Q: An asparagine in a target loop sits between two helices of this 68-residue minibinder. The target is a pyridoxamine 5'-phosphate oxidase N-terminal domain-containing protein from Lactobacillaceae.

Target sequence: MAKLTSEMKELFASEFPFLATADKNGNPKVGPKGSFKVYDDEHLAYVEWTGKEAFANLKASGKAAVAVASKPKNAGFRFEGTAHIYYPNSPEYTEAKEKGGFGDGIAIVVIDVERIYQLKASAQSDDLLDESVPARRG

Starting binder: NNLSPEEREKEMKIQKEAAKLFQEYVKEAKKKGISSEEITKTIDELLAKDYSPEEVKREAEKMIEELQ

This is the structural model for those sequences.
Amino acid sequence: MAKLTSEMKELFASEFPFLATADKNGNPKVGPKGSFKVYDDEHLAYVEWTGKEAFANLKASGKAAVAVASKPKNAGFRFEGTAHIYYPNSPEYTEAKEKGGFGDGIAIVVIDVERIYQLKASAQSDDLLDESVPARRG
Amino acid sequence: NNLSPEEREKEMKIQKEAAKLFQEYVKEAKKKGISSEEITKTIDELLAKDYSPEEVKREAEKMIEELQ
Repeated sequence: MAKLTSEMKELFASEFPFLATADKNGNPKVGPKGSFKVYDDEHLAYVEWTGKEAFANLKASGKAAVAVASKPKNAGFRFEGTAHIYYPNSPEYTEAKEKGGFGDGIAIVVIDVERIYQLKASAQSDDLLDESVPARRG
Repeated sequence: NNLSPEEREKEMKIQKEAAKLFQEYVKEAKKKGISSEEITKTIDELLAKDYSPEEVKREAEKMIEELQ
């Protein structure tokens, strides 16, 4: 499991998160998920209200990518991992609703964050597959 | 789609109402002894259909009524 840094959590709180998924044929969907938040150091979560679009892809594949970025801050991150869907009949829904402070949606989705890439608007355009920022003298 | 602010607010209200009906359905289904796996399957099947928010709400109401 990858771990979110304070910078990642701050950016996630201030920027509008986007969720990317794909169906079994590789057709992508990307769109905003305003309720997405940092659940804990290794997980992201959101409350689902419609059950449509990206949610269907998550049910089918379990694969998710979430991105946040700010051009003024020259900062951005992509989080990739596995989605777990909880309906109100499960204890995991109740736990996630309470811990995340969510309203009563039709489901709560928790993402196990497996990989984190740094996104920058720079000439290098490099992605980092890292759960942490490398320590220089640490 | 480019919904007006009023249209978005109305749609969100209907979505919240539907979510409350799912909560009620779960409570009633558990009282009737329906398994957690069957509840999940029922919700999954409803959500797999291409219903409008109003249609999802109506179907959730029907699911509760059918438990009676």

How are substitutions judged?

A: None of these binders has been made or assayed, so structures and outcomes alike are predictions. Each step changes the binder and is compared with the reference, the best design so far.

Q: Binder D44 forms a salt bridge with target K59 and a hydrogen bond with Y87. What does D44M do?

A: It is predicted to weaken binding. No reliable pose emerges, but methionine can form neither side-chain bond, which is the likely cost.

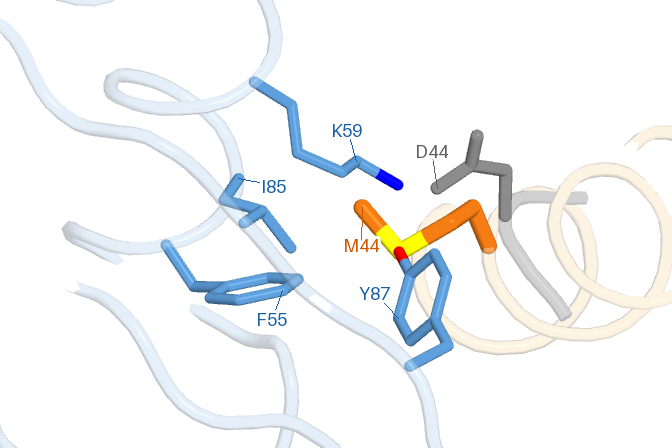
D44M near target K59 and Y87, with the old side chain gray, the new one orange and target residues blue. In every panel, a dashed line is a polar contact in that particular model; the text goes by what most predictions agree on, which may be fewer bonds.

Q: Binder F22 rests against target I106. What about F22Y?

A: Predicted affinity is lower. The binder's placement is uncertain; perhaps the added hydroxyl is unwelcome in a hydrophobic contact.

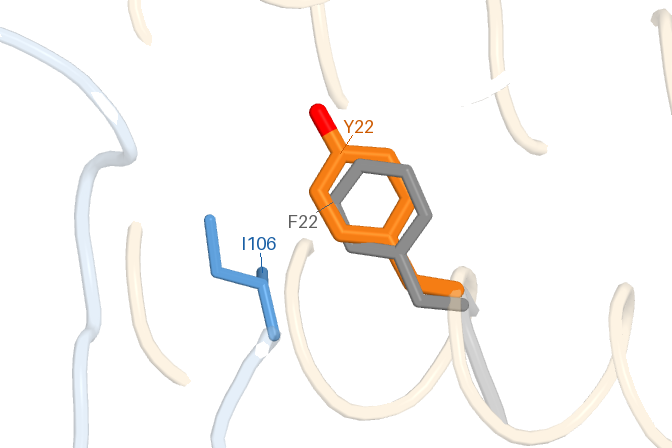
F22Y beside target I106.

Q: And Q15Y, where the first helix meets target T50?

A: The modelled interaction gets stronger, and Y15 enters the reference. It still meets T50, while binder M12 gains contact with target W49. The broad ring may help seat this end of the helix.

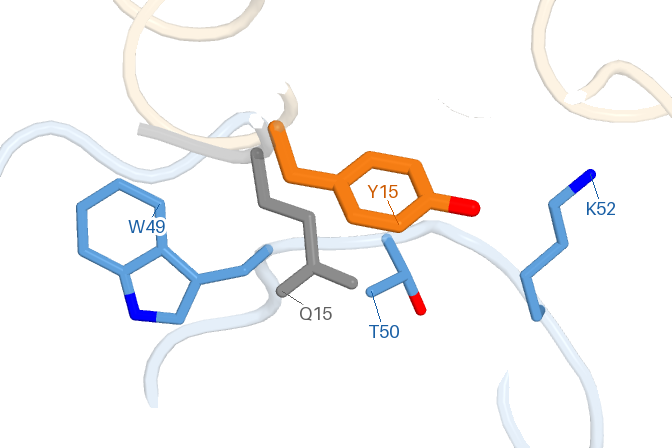
Q15Y with target W49, T50 and K52.

Q: Binder Q23 touches target P88 and D104 and hydrogen-bonds to Y93 and the G105 backbone. How does Q23L fare?

A: It is predicted to be severely damaging. There is no dependable pose to inspect, though leucine's inability to make those hydrogen bonds probably matters.

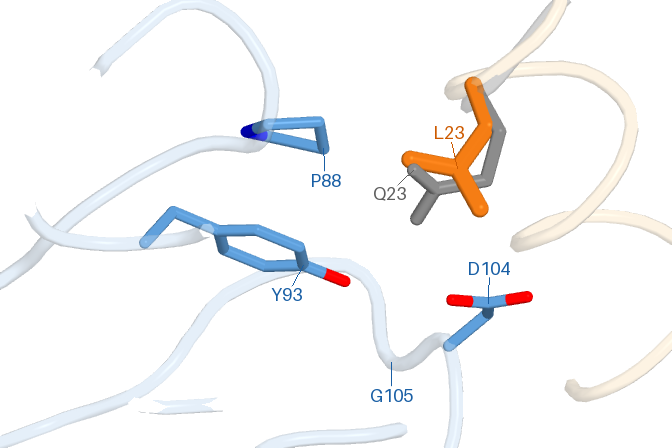
Q23L among target P88, Y93, D104 and G105.

Q: Y51, in a binder loop, has a backbone hydrogen bond with target K52. What happens with Y51M?

A: Binding is predicted to weaken, and the pose is unresolved. A backbone bond should not require tyrosine, so the contacts leave this unexplained.

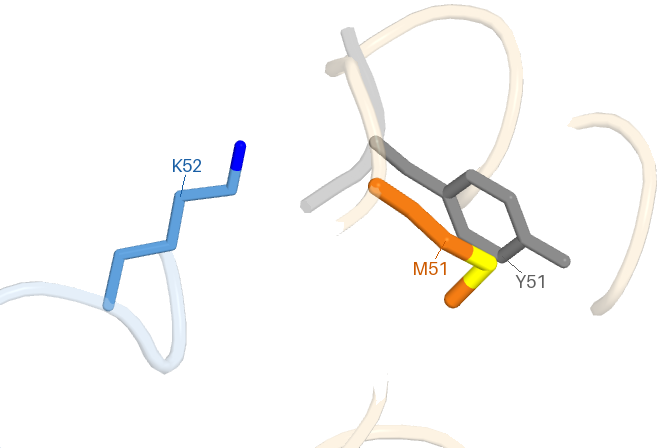
Y51M next to target K52.

Q: Binder S36 hydrogen-bonds to that loop asparagine, target N89, through both backbone and side chain. What follows from S36D?

A: The modelled interaction gets weaker. Only the backbone bond survives, although binder Q23 gains packing against target Y93. Aspartate may fall short because it cannot reproduce the bond made by serine's hydroxyl.

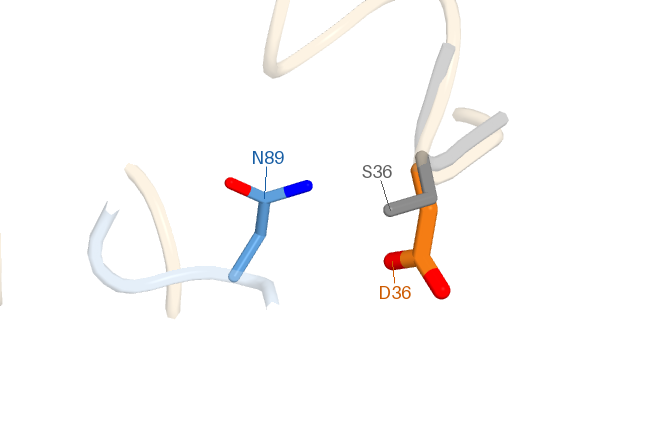
S36D beside target N89.

Q: In the second helix, I43 lies against target Y87. What about I43F?

A: This is predicted to be advantageous and is carried forward. F43 reaches both Y87 and P88, suggesting that the ring covers this loop better. The first helix also adjusts: binder A19 and Q23 gain contacts with target D104, while giving up ones with W49, P88 and the G105 backbone.

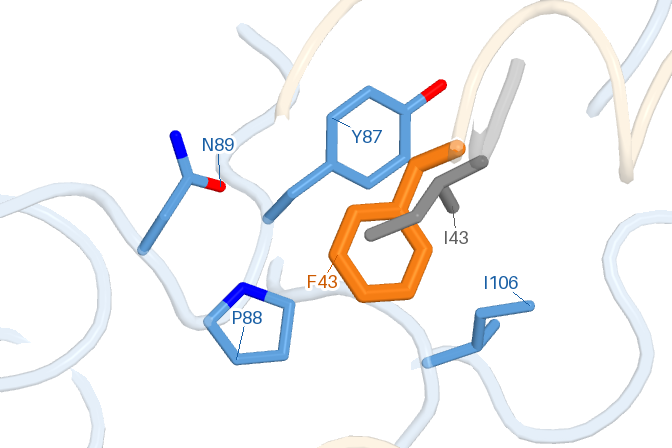
I43F with target Y87, P88, N89 and I106.

Q: Binder L46 only grazes target I106. Does L46A matter?

A: It is predicted to be tolerated, with essentially no change, so the reference keeps leucine. Alanine makes no lasting target contact. Gains and losses elsewhere, including loss of the salt bridge from binder D44 to target K59, may balance out.

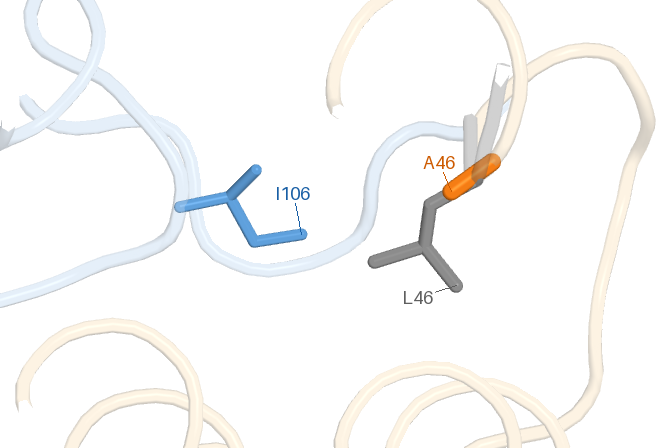
L46A near target I106.

Q: V56, in the binder's third helix, has no persistent contact with the target. And V56L?

A: Predicted affinity is higher, and L56 stays. It has no persistent contact either, though binder Q23 trades its bond to target D104 for packing against P88. Better packing within the binder is possible, but the contacts do not establish a cause.

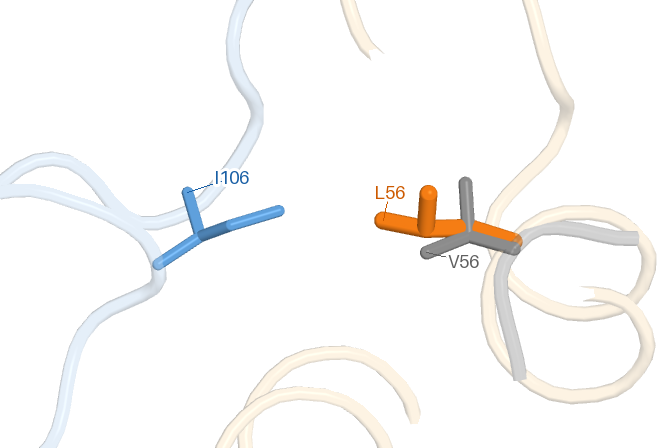
V56L shown with target I106.

Q: Binder Y15 now lies against target W49 and T50. What does reverting it with Y15Q do?

A: The reversal is predicted to weaken binding, so tyrosine remains. Glutamine only brushes those residues, which supports the idea that a broad ring suits this patch.

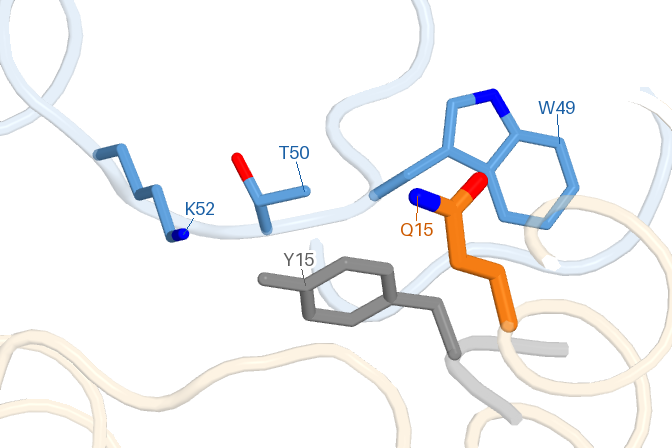
Y15Q with target W49, T50 and K52.

Q: Nearby, binder M12 leans on target W49. How about M12A?

A: Predicted affinity drops. Alanine scarcely reaches the tryptophan, probably giving up the hydrophobic cover of methionine's long, flexible side chain.

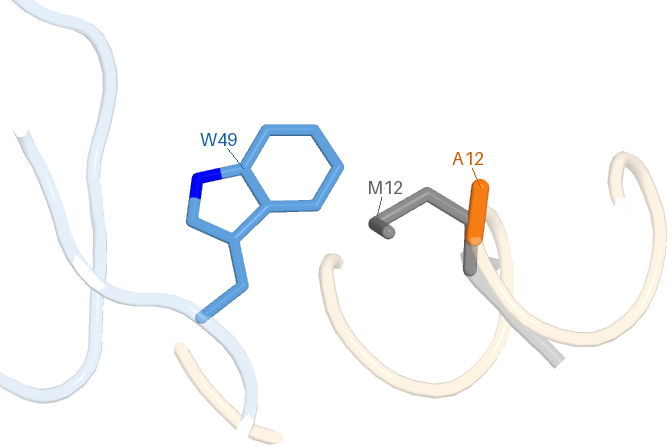
M12A beside target W49.

Q: Binder D44 still hydrogen-bonds to target Y87 and has a backbone bond with K59. What does D44E do?

A: It is predicted to be damaging. Glutamate keeps the backbone bond and packing against Y87, but loses the hydrogen bond to that tyrosine. With the charge unchanged, the extra methylene seems to misplace the carboxylate.

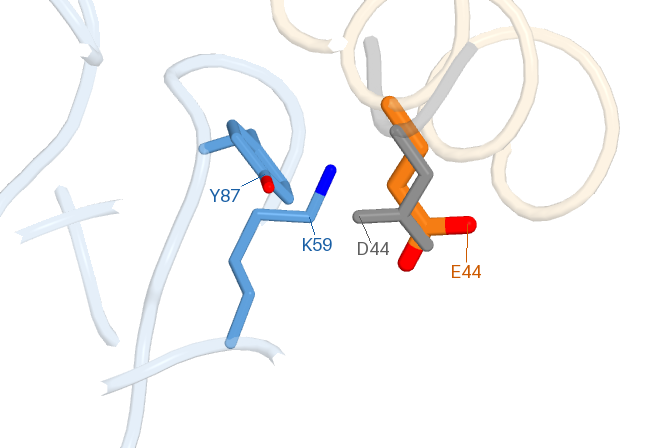
D44E with target K59 and Y87.

Q: A18, in the first helix, makes no consistent target contact. What comes of A18V?

A: It is predicted to strengthen binding and joins the reference. Valine just reaches target I106. Binder Q23 regains its bond to D104 and D44 packs against K59, while binder K30 and F43 lose some contacts. Valine may fill a small gap, though so light a touch is an incomplete explanation.

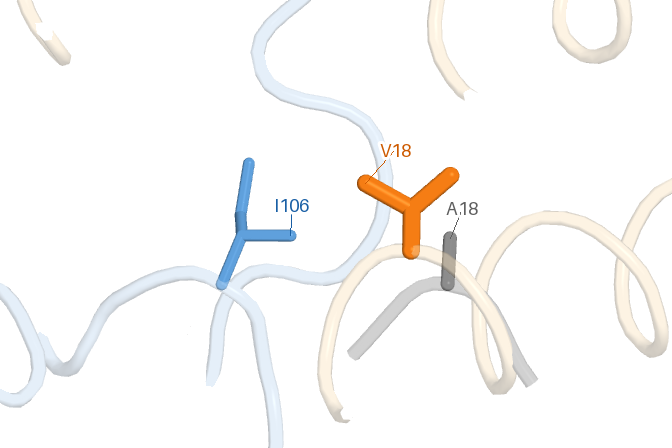
A18V near target I106.

Q: Binder K30 sits against target N89. And K30I?

A: The modelled interaction gets much weaker. The binder shifts, with I30 meeting target N27 instead, and the Q23 bond to target D104 disappears. A branched hydrophobic residue may suit the polar N89 less well than flexible lysine.

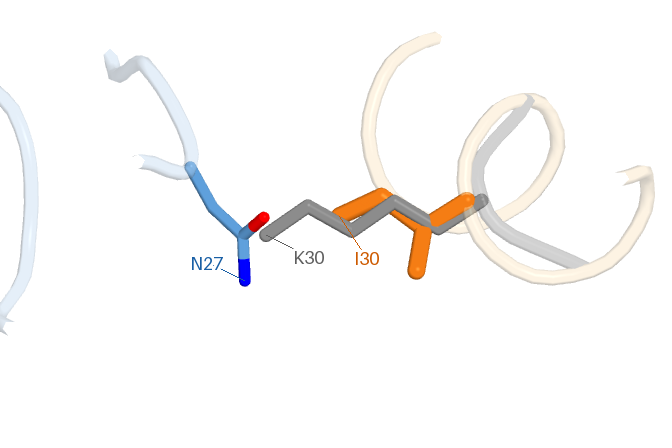
K30I shown with target N27.

Q: Binder L47 contacts target Y87 and I106. What is the effect of L47S?

A: Predicted affinity is lower. Serine touches target F55 and hydrogen-bonds to K59 and Y87, but those bonds apparently do not repay the lost hydrophobic packing.

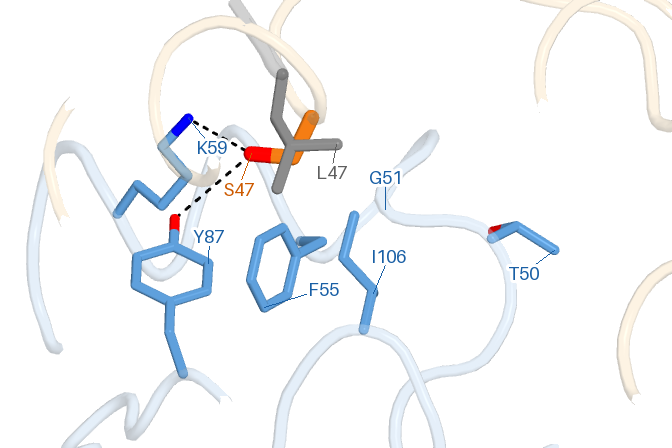
L47S among target F55, K59, Y87 and I106.

Q: Binder I39 also flanks target N89. What about I39S?

A: It is predicted to weaken binding sharply, leaving no trustworthy pose. Isoleucine's bulk plausibly shapes the recess around the asparagine, a job for which serine is too small.

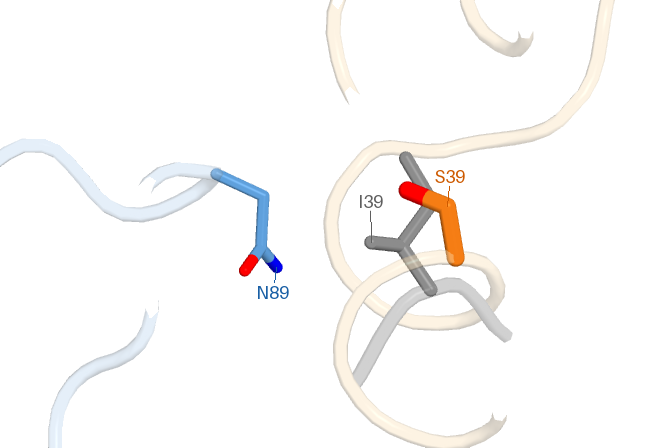
I39S beside target N89.

Q: Returning to binder S36 and its bonds to target N89, how does S36T fare?

A: Predicted affinity is far lower. The binder moves, and again only the backbone bond remains. Threonine has a hydroxyl, but its extra methyl may prevent the geometry that serine achieves.

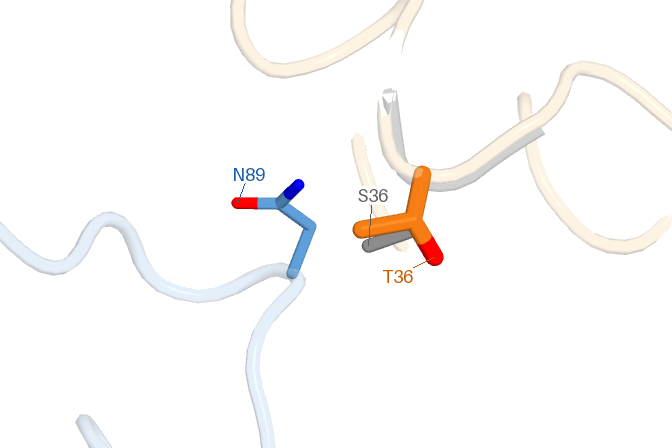
S36T next to target N89.

Q: Binder A19 lies against target G105. What does A19R do?

A: The modelled interaction weakens. Arginine spreads over target W49, D104, G105 and I106, but binder Q23 loses its hydrogen bond to Y93. The added bulk probably disturbs a close fit against the glycine.

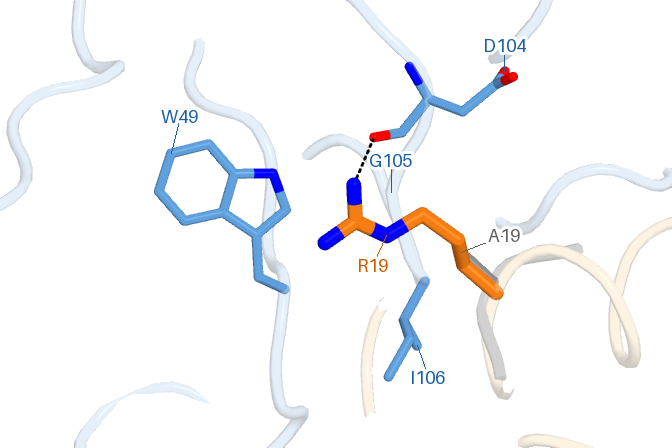
A19R among target W49, D104, G105 and I106.

Q: Binder V18 lightly touches target I106. And V18Y?

A: This is predicted to be highly damaging. Tyrosine presses on I106, the binder is displaced, and Q23 loses its bond to target D104. There seems to be room for valine here, but not for a large ring.

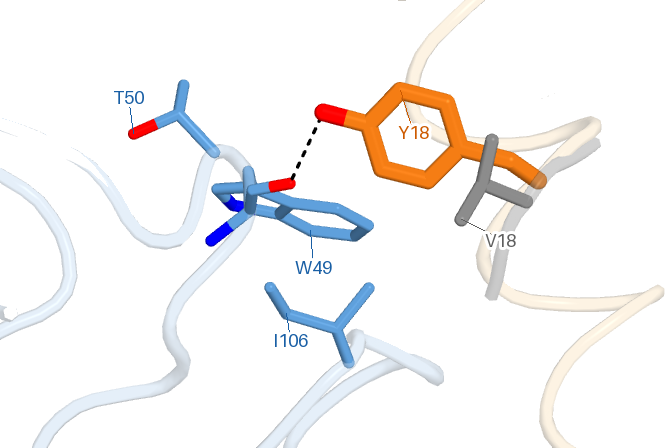
V18Y with target W49, T50 and I106.

Q: Which design ranks highest overall?

A: The one carrying Q15Y+A18V+I43F+V56L. Its predicted affinity is far higher than the starting binder's, and its interface is modelled with confidence.

Final binder: NNLSPEEREKEMKIYKEVAKLFQEYVKEAKKKGISSEEITKTFDELLAKDYSPEELKREAEKMIEELQ

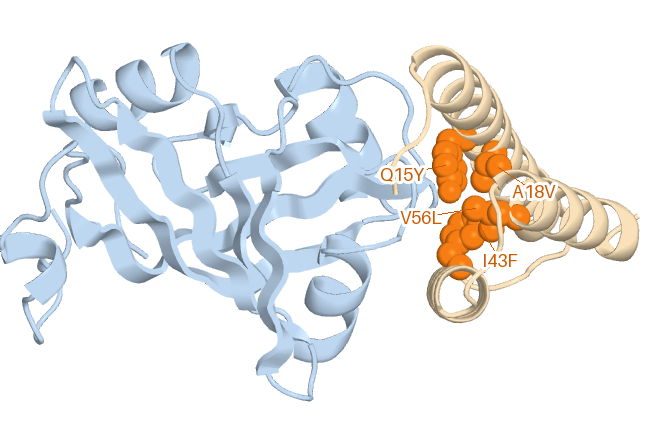
The final complex, with the target pale blue, the binder pale orange and side chains that differ from the start as orange spheres.

Q: What does this target want from a binder?

A: The predictions favor a close fit around target N89, with serine at binder position 36, isoleucine at 39 and lysine at 30. Binder V26 and T40 also contact it, but no step varies them. Precisely placed polar groups are favored too: glutamine at 23 for target Y93 and D104, and aspartate at 44 for Y87 and K59.

Around those bonds, the predictions prefer hydrophobic and aromatic cover: binder M12 and Y15 at target W49, F22 and L47 at I106, and F43 at Y87. They also favor small alanine at 19, valine at 18 and, for less evident reasons, tyrosine at 51 and leucine at 56. They argue against large side chains at 18 or 19, shrinking 12, 39 or 47, and removing the polar groups at 23 or 44. Even conservative substitutions such as F22Y, S36T and D44E are predicted to weaken binding.